Engineer: A tyrosine at the end of a helix stands out in this site on an archaeal DUF211 domain-containing protein. The binder is a nanobody, and both chains are numbered sequentially.

The target: MFIASYSKKHDVRHNVYIQRMVIDVLKPREVDIIEFSKALGSVDGINEVTTSVTEVDVKTETVKVTVKGSNIDFNIVMKVIEGYGAVIRSIDEVSVSK

The starting design: QVQLAETGGGLVQPGGARTLSCAASESISKFSFLGWYRQAPGKPRELVAEIIGDVVTRYGDSLKGRFTISRDNAANTVNLQMNNLAPEDTALYYCNAARFRGGVRQDYWGQGTQVTVSS

Folding the sequences together gives this model.
Amino acid sequence: MFIASYSKKHDVRHNVYIQRMVIDVLKPREVDIIEFSKALGSVDGINEVTTSVTEVDVKTETVKVTVKGSNIDFNIVMKVIEGYGAVIRSIDEVSVSK
Amino acid sequence: QVQLAETGGGLVQPGGARTLSCAASESISKFSFLGWYRQAPGKPRELVAEIIGDVVTRYGDSLKGRFTISRDNAANTVNLQMNNLAPEDTALYYCNAARFRGGVRQDYWGQGTQVTVSS
């Protein structure tokens, strides 16, 4: 049964890790993009951060944040982003692997 | 108004160690940024260490390994352990707490505690 096969993979979820995420973020303009990116790069499990500005408004910038690593904890990533007063608008891509 | 009070400064021999402590008048859980900065005479204030979002630590260049920042929620303090001190570490050390409100960063600073490493 297809559902039963999926349930077996659900039991393996302790060994499934986020290796890449693309996050659409609304960042305050006064937040330095370099410092923002360095803070994300300091998270355990993240090896590379790319932050691309996609839109600029009066008070904010929309940035595409790509994080890559071996065991990314989204809750920690979220705490860092929100700590800067930024807002996560969407998670556009997630890559997981064993 | 948030008050931050640093303690632990003083005169230290080269190679020595010192722990700085920062007591806050409000819960440190209210701040997204908790950190230590330093300023030597004639130099700009620079980052020593910070905790972001309760979980991520960052250190100034060449300070990781010698300096360790930690928070103590029960004591409501932010602490800086400094090891293997050298004369170039002589500075006024400031506690910082910060958060964003309506997209604007609000910073609070202590008055500073002097650390002097004899040459």

How do they meet?

Analyst: That tyrosine, the target's Tyr84, lies against the binder's Phe33 and Phe100, while CDR2 rests on the helices nearby. Every structure and binding effect here is computed, not measured.

Engineer: The binder's Phe100, in CDR3, contacts the target's Val31, Tyr84 and Gly85. Is Phe100 to Ile harmful or helpful?

Analyst: Harmful, the prediction says. No reliable pose emerges. A branched side chain may cover this patch less well than a flat ring.

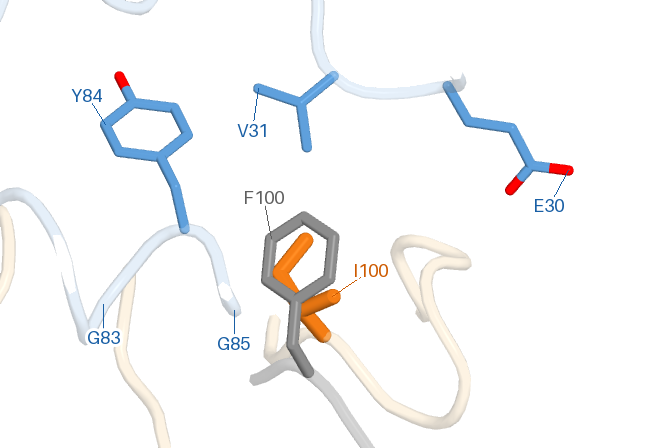
Phe100 to Ile near the target's Val31, Tyr84 and Gly85, with the old side chain gray, the new one orange and target residues blue. The close-ups each come from a single predicted structure, whose polar contacts are dashed; only those that persist from model to model count as bonds in the text.

Engineer: Ser32, in the binder's CDR1, sits against the target's Gly83. Does the Ser32 to His variant bind more tightly than the starting design?

Analyst: No; predicted binding is far weaker, and its placement is uncertain. So close to the target's backbone, there is probably little room for a ring.

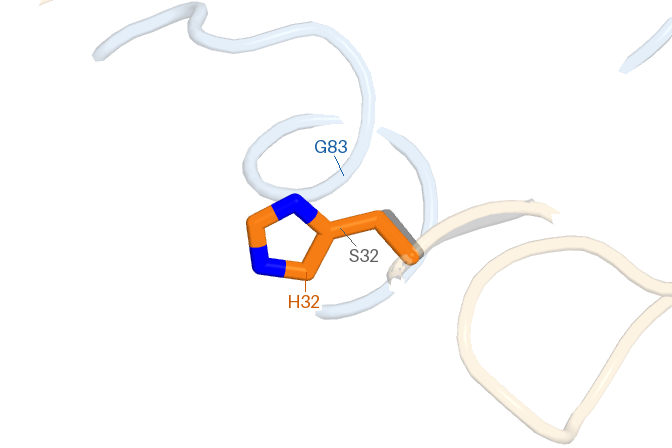
Ser32 to His, laid onto the earlier pose, beside the target's Gly83.

Engineer: In CDR2, Val55 touches the target's Ile76, while Arg58 forms a salt bridge with its Glu35 and contacts Ala39 and Ser42. What is your best estimate for Val55 to Leu with Arg58 to Tyr?

Analyst: They weaken binding greatly, by this estimate, leaving no dependable pose. Tyrosine cannot supply the positive charge that pairs with Glu35, though the leucine may share the blame.

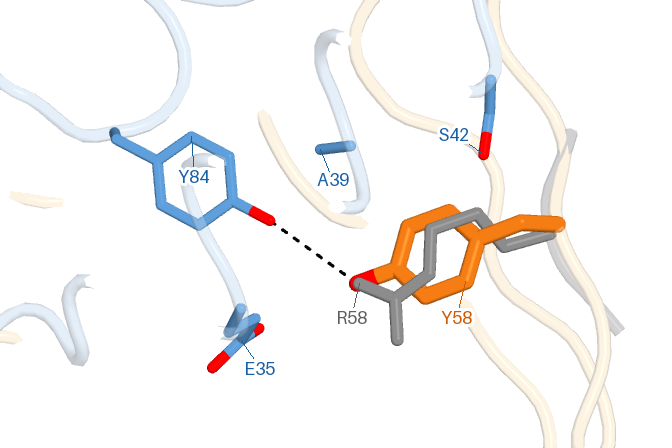
Arg58 to Tyr near the target's Glu35, Ala39 and Ser42.

Engineer: The binder's Gly53, also in CDR2, grazes the target's Lys79. How would Gly53 to Leu, with Val55 to Ile beside Ile76, change the interaction?

Analyst: They would be expected to weaken it, and the pose is unresolved. Both add bulk against one helix, so crowding is plausible, from either or both.

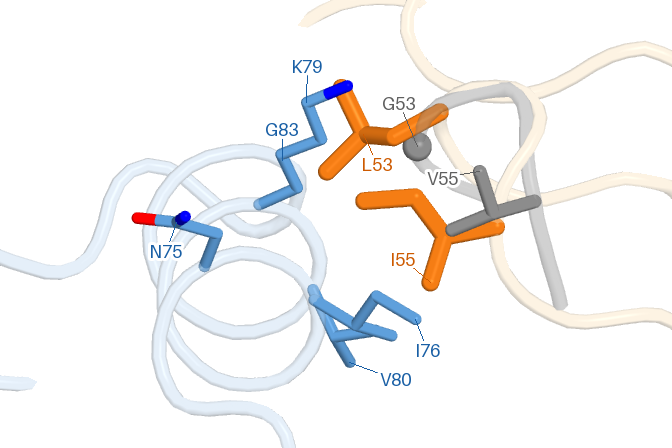
Val55 to Ile and Gly53 to Leu, laid onto the earlier pose, near the target's Ile76, Lys79 and Val80.

Engineer: Gly103, in CDR3, only brushes the target's Pro28 and Glu30. Would Gly103 to Leu make the binder better?

Analyst: Probably, yes, by the prediction. Leucine nestles against the target's Pro28, Lys59 and Thr60, while the binder's Ile52 gains contact with Tyr84 and its Phe100 with Pro28. It seems to cover nonpolar surface that glycine leaves bare. This becomes the current lead.

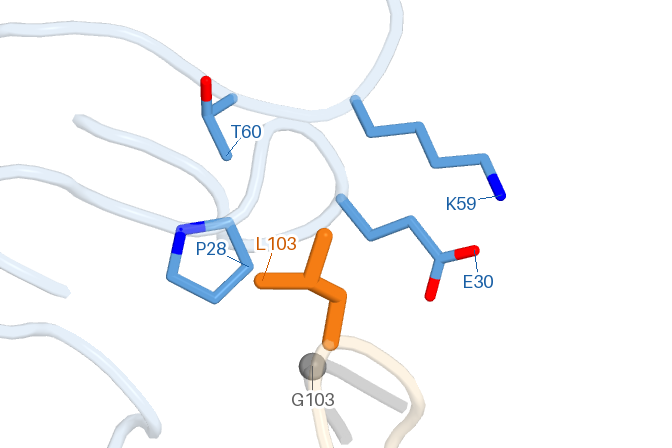
Gly103 to Leu among the target's Pro28, Glu30, Lys59 and Thr60.

Engineer: So the binder's Ile52 and Phe100 both touch Tyr84. Does Ile52 to Leu with Phe100 to Asp help or hurt?

Analyst: It hurts badly in the model, which finds no convincing pose. Putting a charge on a largely nonpolar patch is probably costly, although the leucine's share is unknown.

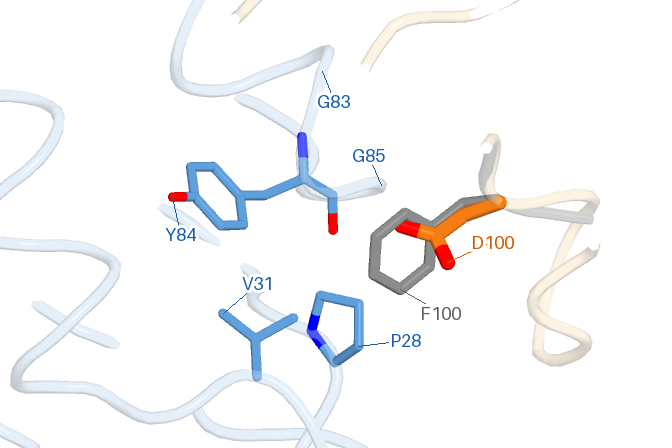
Phe100 to Asp, laid onto the earlier pose, near the target's Pro28, Val31 and Tyr84.

Engineer: The binder's Arg58 pairs with Glu35, and its Leu103 covers Pro28, Lys59 and Thr60. Is Arg58 to Ile with Leu103 to Gly harmful or helpful?

Analyst: Very harmful, as predicted. Isoleucine keeps the contact with Ala39 but has no salt bridge, glycine hardly reaches the target, and Phe100 loses Pro28. Weakening two separate anchors probably explains the drop.

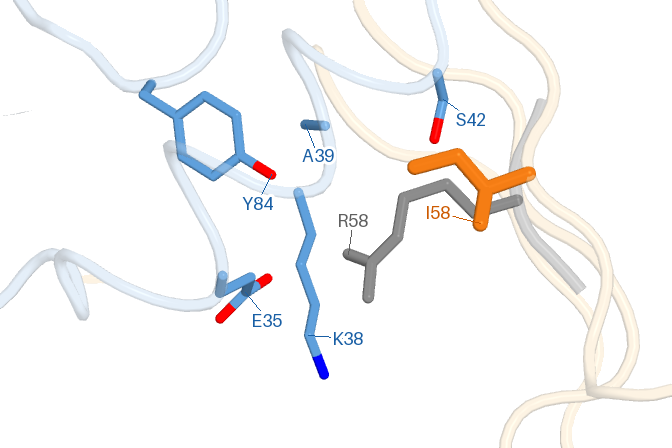
Arg58 to Ile near the target's Glu35, Ala39 and Ser42.

Engineer: Phe100 lies on the target's Pro28, Val31, Tyr84 and Gly85. Does the Phe100 to Tyr variant bind more tightly than the current lead?

Analyst: No; computed binding is weaker. Tyrosine keeps the other contacts but loses Pro28. Its hydroxyl may shift the ring in a spot that suits a wholly nonpolar side chain.

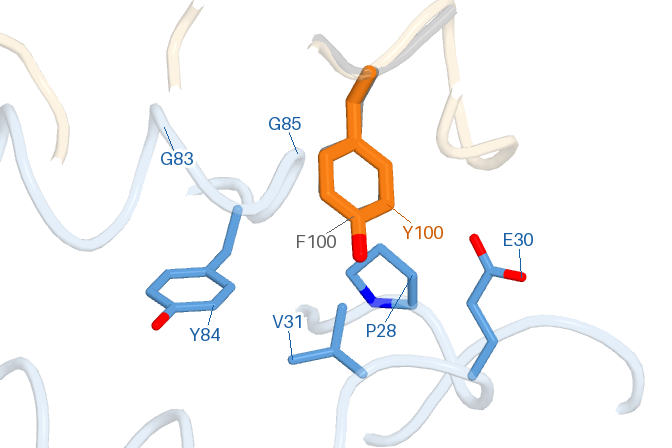
Phe100 to Tyr near the target's Pro28, Val31, Tyr84 and Gly85.

Engineer: In the current lead, Ser32 hydrogen-bonds to the backbone of the target's Gly83, and Leu103 reaches Pro28, Lys59 and Thr60. Would you estimate that Ser32 to Arg with Leu103 to Val strengthens, weakens or preserves binding?

Analyst: Weakens it sharply, by this estimate, with no trustworthy pose. Arginine may be too large for the serine's place, and valine too short for the leucine's. Their effects cannot be separated.

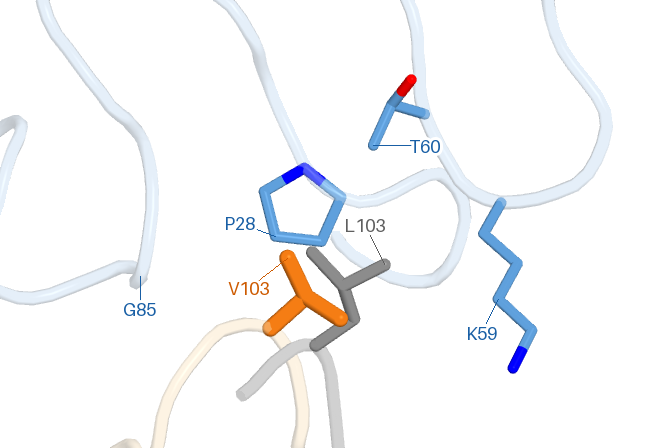
Leu103 to Val near the target's Pro28, Lys59 and Thr60.

Engineer: The binder's Ser29 and Lys30, in CDR1, make no consistent contact with the target. How would Ser29 to Asp with Lys30 to Ser change the interaction?

Analyst: They would strengthen it, according to the prediction. Neither new residue makes steady contact, so the contacts offer no explanation. The more negative charge or a change in loop shape might matter. Both substitutions join the current lead.

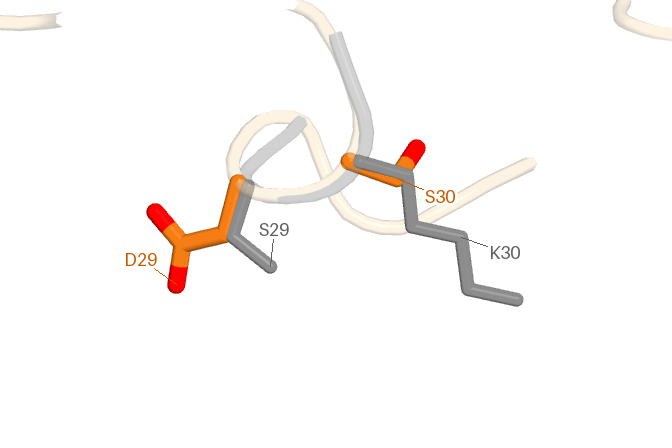
Ser29 to Asp and Lys30 to Ser, with no target residue close enough to be drawn.

Engineer: Phe33, in CDR1, rests on the target's Gly83 and Tyr84, and Arg58 still pairs with Glu35. Would Phe33 to Trp with Arg58 to Leu make the binder better?

Analyst: Probably not; it looks far worse in the model, and no pose is credible. Leucine cannot form the salt bridge, and tryptophan may be too broad, but this pair does not show which matters more.

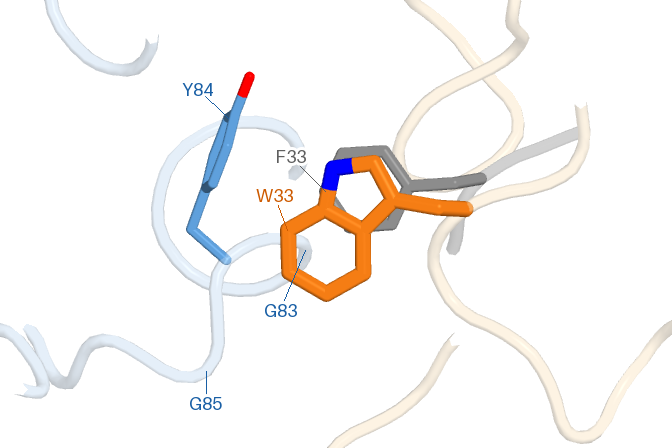
Phe33 to Trp beside the target's Gly83, Tyr84 and Gly85.

Engineer: In this lead, Phe100 touches the target's Glu30 as well as Pro28, Val31, Tyr84 and Gly85. Does Phe100 to Tyr help or hurt here?

Analyst: It is predicted to hurt. The ring loses Pro28 and Glu30, and the binder's Arg105 loses a backbone hydrogen bond to Glu30. The hydroxyl may disturb the seating of the surrounding loop too.

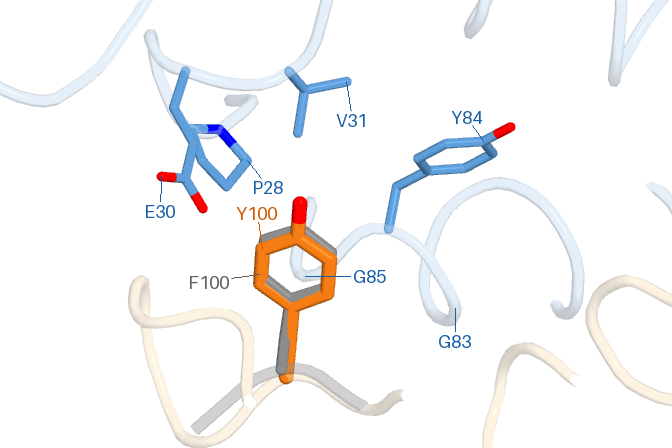
Phe100 to Tyr near the target's Pro28, Glu30, Val31 and Tyr84.

Engineer: With the binder's Leu103 lying on Pro28, Lys59 and Thr60, is Leu103 to Pro harmful or helpful?

Analyst: Very harmful, the calculation suggests. Proline keeps Pro28 and Lys59 but misses Thr60, and the binder's Val56 loses contact with the target's Ser42. Being nonpolar is apparently not enough: proline has less reach and constrains the backbone.

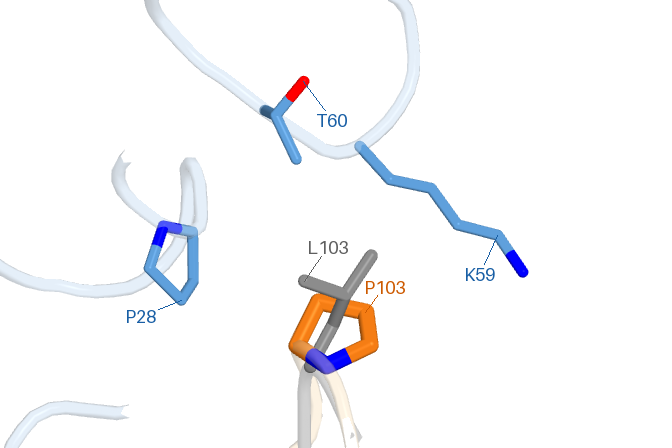
Leu103 to Pro near the target's Pro28, Lys59 and Thr60.

Engineer: Take Arg58 to Asn, opposite the target's Glu35, with Leu103 to His, opposite Pro28, Lys59 and Thr60. Does that variant bind more tightly than the current lead?

Analyst: No; modelled binding is much weaker, and the pose is in doubt. Asparagine is short and uncharged, and histidine is more polar than leucine, so either could undermine its anchor.

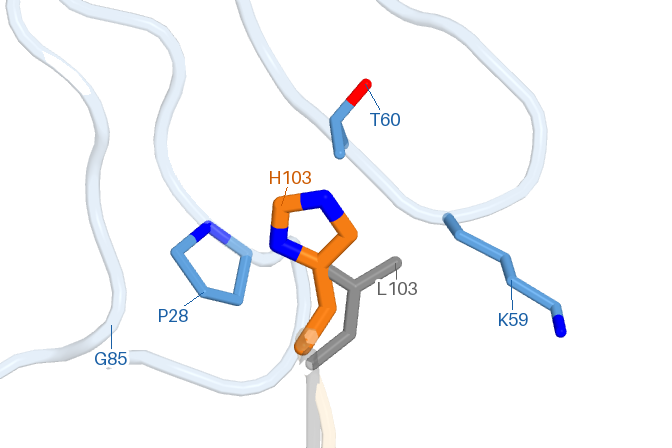
Leu103 to His near the target's Pro28, Lys59 and Thr60.

Engineer: The binder's Val55 contacts Ile76 and Lys79, and Arg105, in CDR3, has that backbone hydrogen bond to Glu30. What is your estimate for Val55 to Tyr with Arg105 to Phe?

Analyst: A large loss of predicted binding. The nanobody adopts a different pose, with Tyr55 against the target's Gly83 and Tyr84, hydrogen-bonded backbone to backbone with Gly83, and Phe105 against Lys59. These new contacts apparently do not make up for the original arrangement.

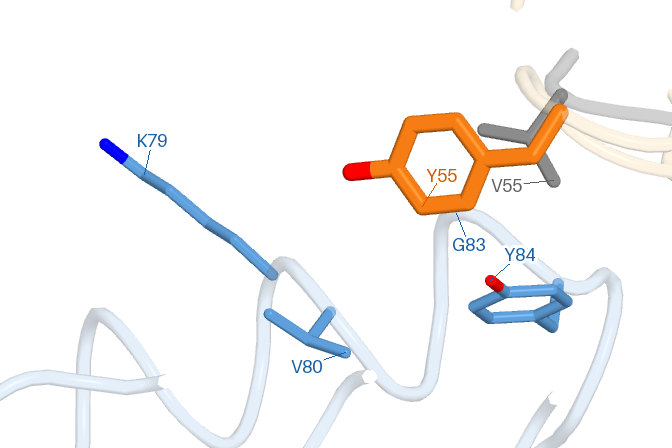
Val55 to Tyr, with the old binder laid onto the new pose, near the target's Val80, Gly83 and Tyr84.

Engineer: How would Arg58 to Asn alone change the interaction, given the arginine's contacts with Glu35 and Ala39?

Analyst: It would weaken it greatly, by the prediction. Asparagine loses both and merely skims the target's Ser42. With nothing else changed, this is the clearest sign that the arginine's charge and reach matter.

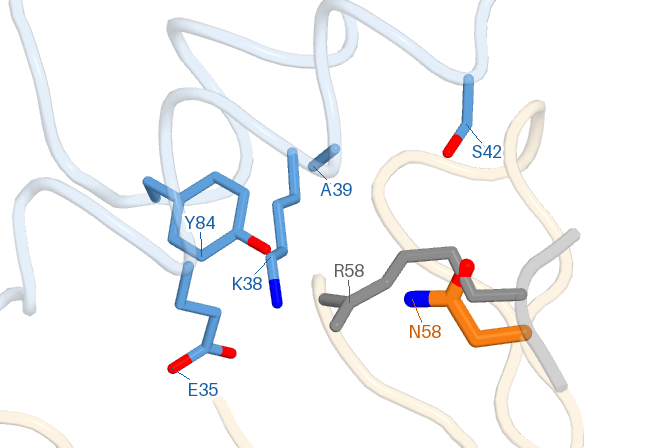
Arg58 to Asn near the target's Glu35, Ala39 and Ser42.

Engineer: Ala98, in CDR3, has no lasting target contact. Would Ala98 to Gly, with Arg58 to Ile at the Glu35 salt bridge, make the binder better?

Analyst: Probably not; the prediction looks worse. Isoleucine touches Ala39, and glycine makes no steady contact. The binder's Arg105 now forms a salt bridge with Glu35, which may partly compensate for the missing arginine.

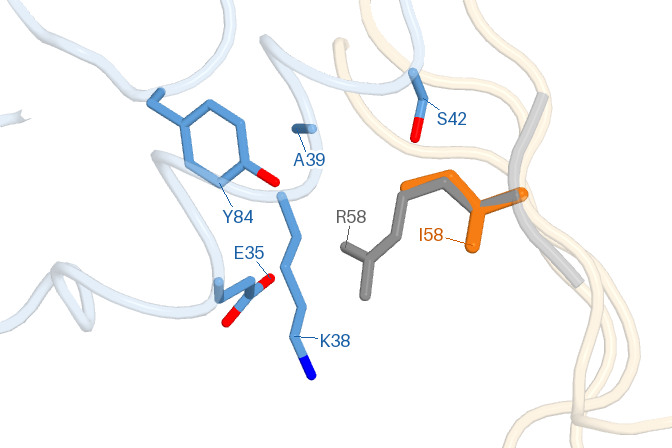
Arg58 to Ile beside the target's Glu35, Lys38 and Ala39.

Engineer: The binder's Ile52 leans on Tyr84, and its Leu103 on Pro28, Lys59 and Thr60. Does Ile52 to Val with Leu103 to Gly help or hurt?

Analyst: It hurts considerably in the calculation, and no clear pose emerges. Both remove nonpolar bulk. Losing the leucine probably contributes, given its earlier benefit, but valine's effect is not isolated.

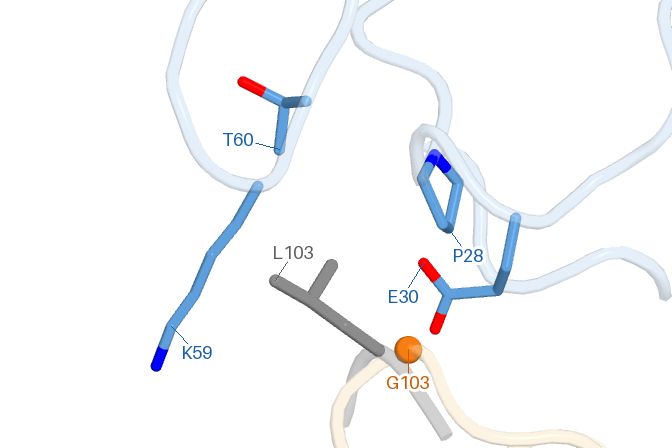
Leu103 to Gly near the target's Pro28, Glu30, Lys59 and Thr60.

Engineer: The binder's Gly53 is just in touch with Lys79, and Val104, in CDR3, with Glu30. Is Gly53 to Ser with Val104 to Arg harmful or helpful?

Analyst: Helpful, by the prediction. Serine sits against the target's Lys79 and hydrogen-bonds to its backbone, and arginine forms a salt bridge with Glu30, although the binder's Val56 loses contact with Val80. Each gives a nearby polar group a partner, so either or both may be responsible. The pair is carried forward.

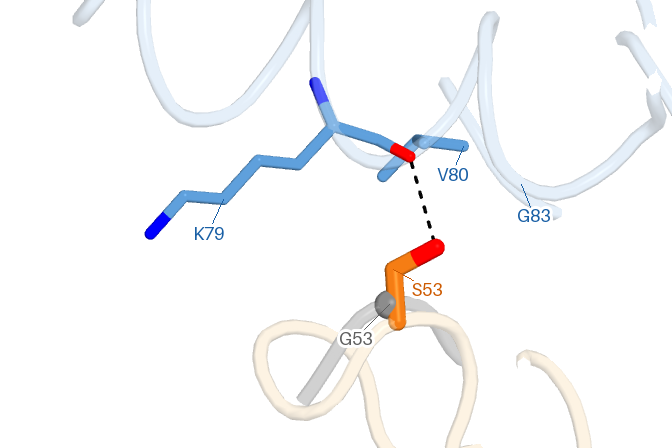
Gly53 to Ser near the target's Lys79, Val80 and Gly83.

Engineer: Which design comes out best overall?

Analyst: That one, combining Ser29 to Asp, Lys30 to Ser, Gly53 to Ser, Gly103 to Leu and Val104 to Arg. It is predicted to bind far better than the start, with a confidently modelled interface.

Its sequence: QVQLAETGGGLVQPGGARTLSCAASESIDSFSFLGWYRQAPGKPRELVAEIISDVVTRYGDSLKGRFTISRDNAANTVNLQMNNLAPEDTALYYCNAARFRGLRRQDYWGQGTQVTVSS

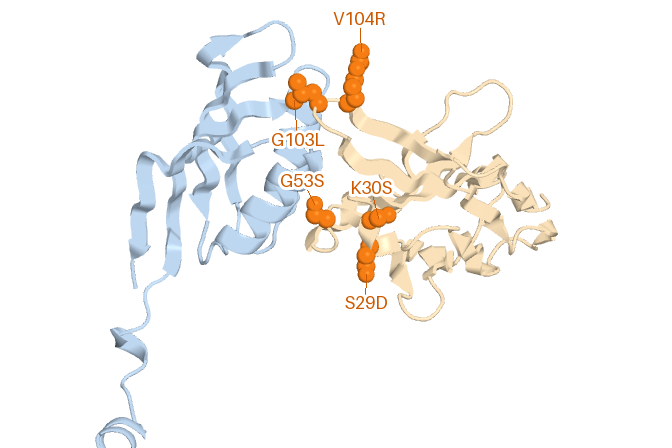
The whole final complex, with the target pale blue, the binder pale orange and side chains that differ from the start as orange spheres.

Engineer: What does this target want from a binder?

Analyst: The predictions favor a nonpolar center with polar partners around it. The binder's Phe33, Ile52 and Phe100 gather around the target's Tyr84, with phenylalanine preferred at 100 over isoleucine or tyrosine. Leucine at 103 covers the target's Pro28, Lys59 and Thr60, while compact valines at 55 and 56 meet its Ile76 and Val43.

At the edges, they favor a long, positive Arg58 facing the target's Glu35, and a small Ser32 bonded to the backbone of Gly83. Ser53 and Arg104, supported only as a pair, engage the target's Lys79 and Glu30, and Arg105 adds a backbone hydrogen bond to Glu30. The binder's Asp29 and Ser30 are also favored together, for unclear reasons.

The predictions argue against removing Arg58, replacing Phe100, shortening Leu103 or enlarging Ser32. Extra bulk at 33 or 55, or leucine at 53, also looks unpromising, though those substitutions appear only in combinations.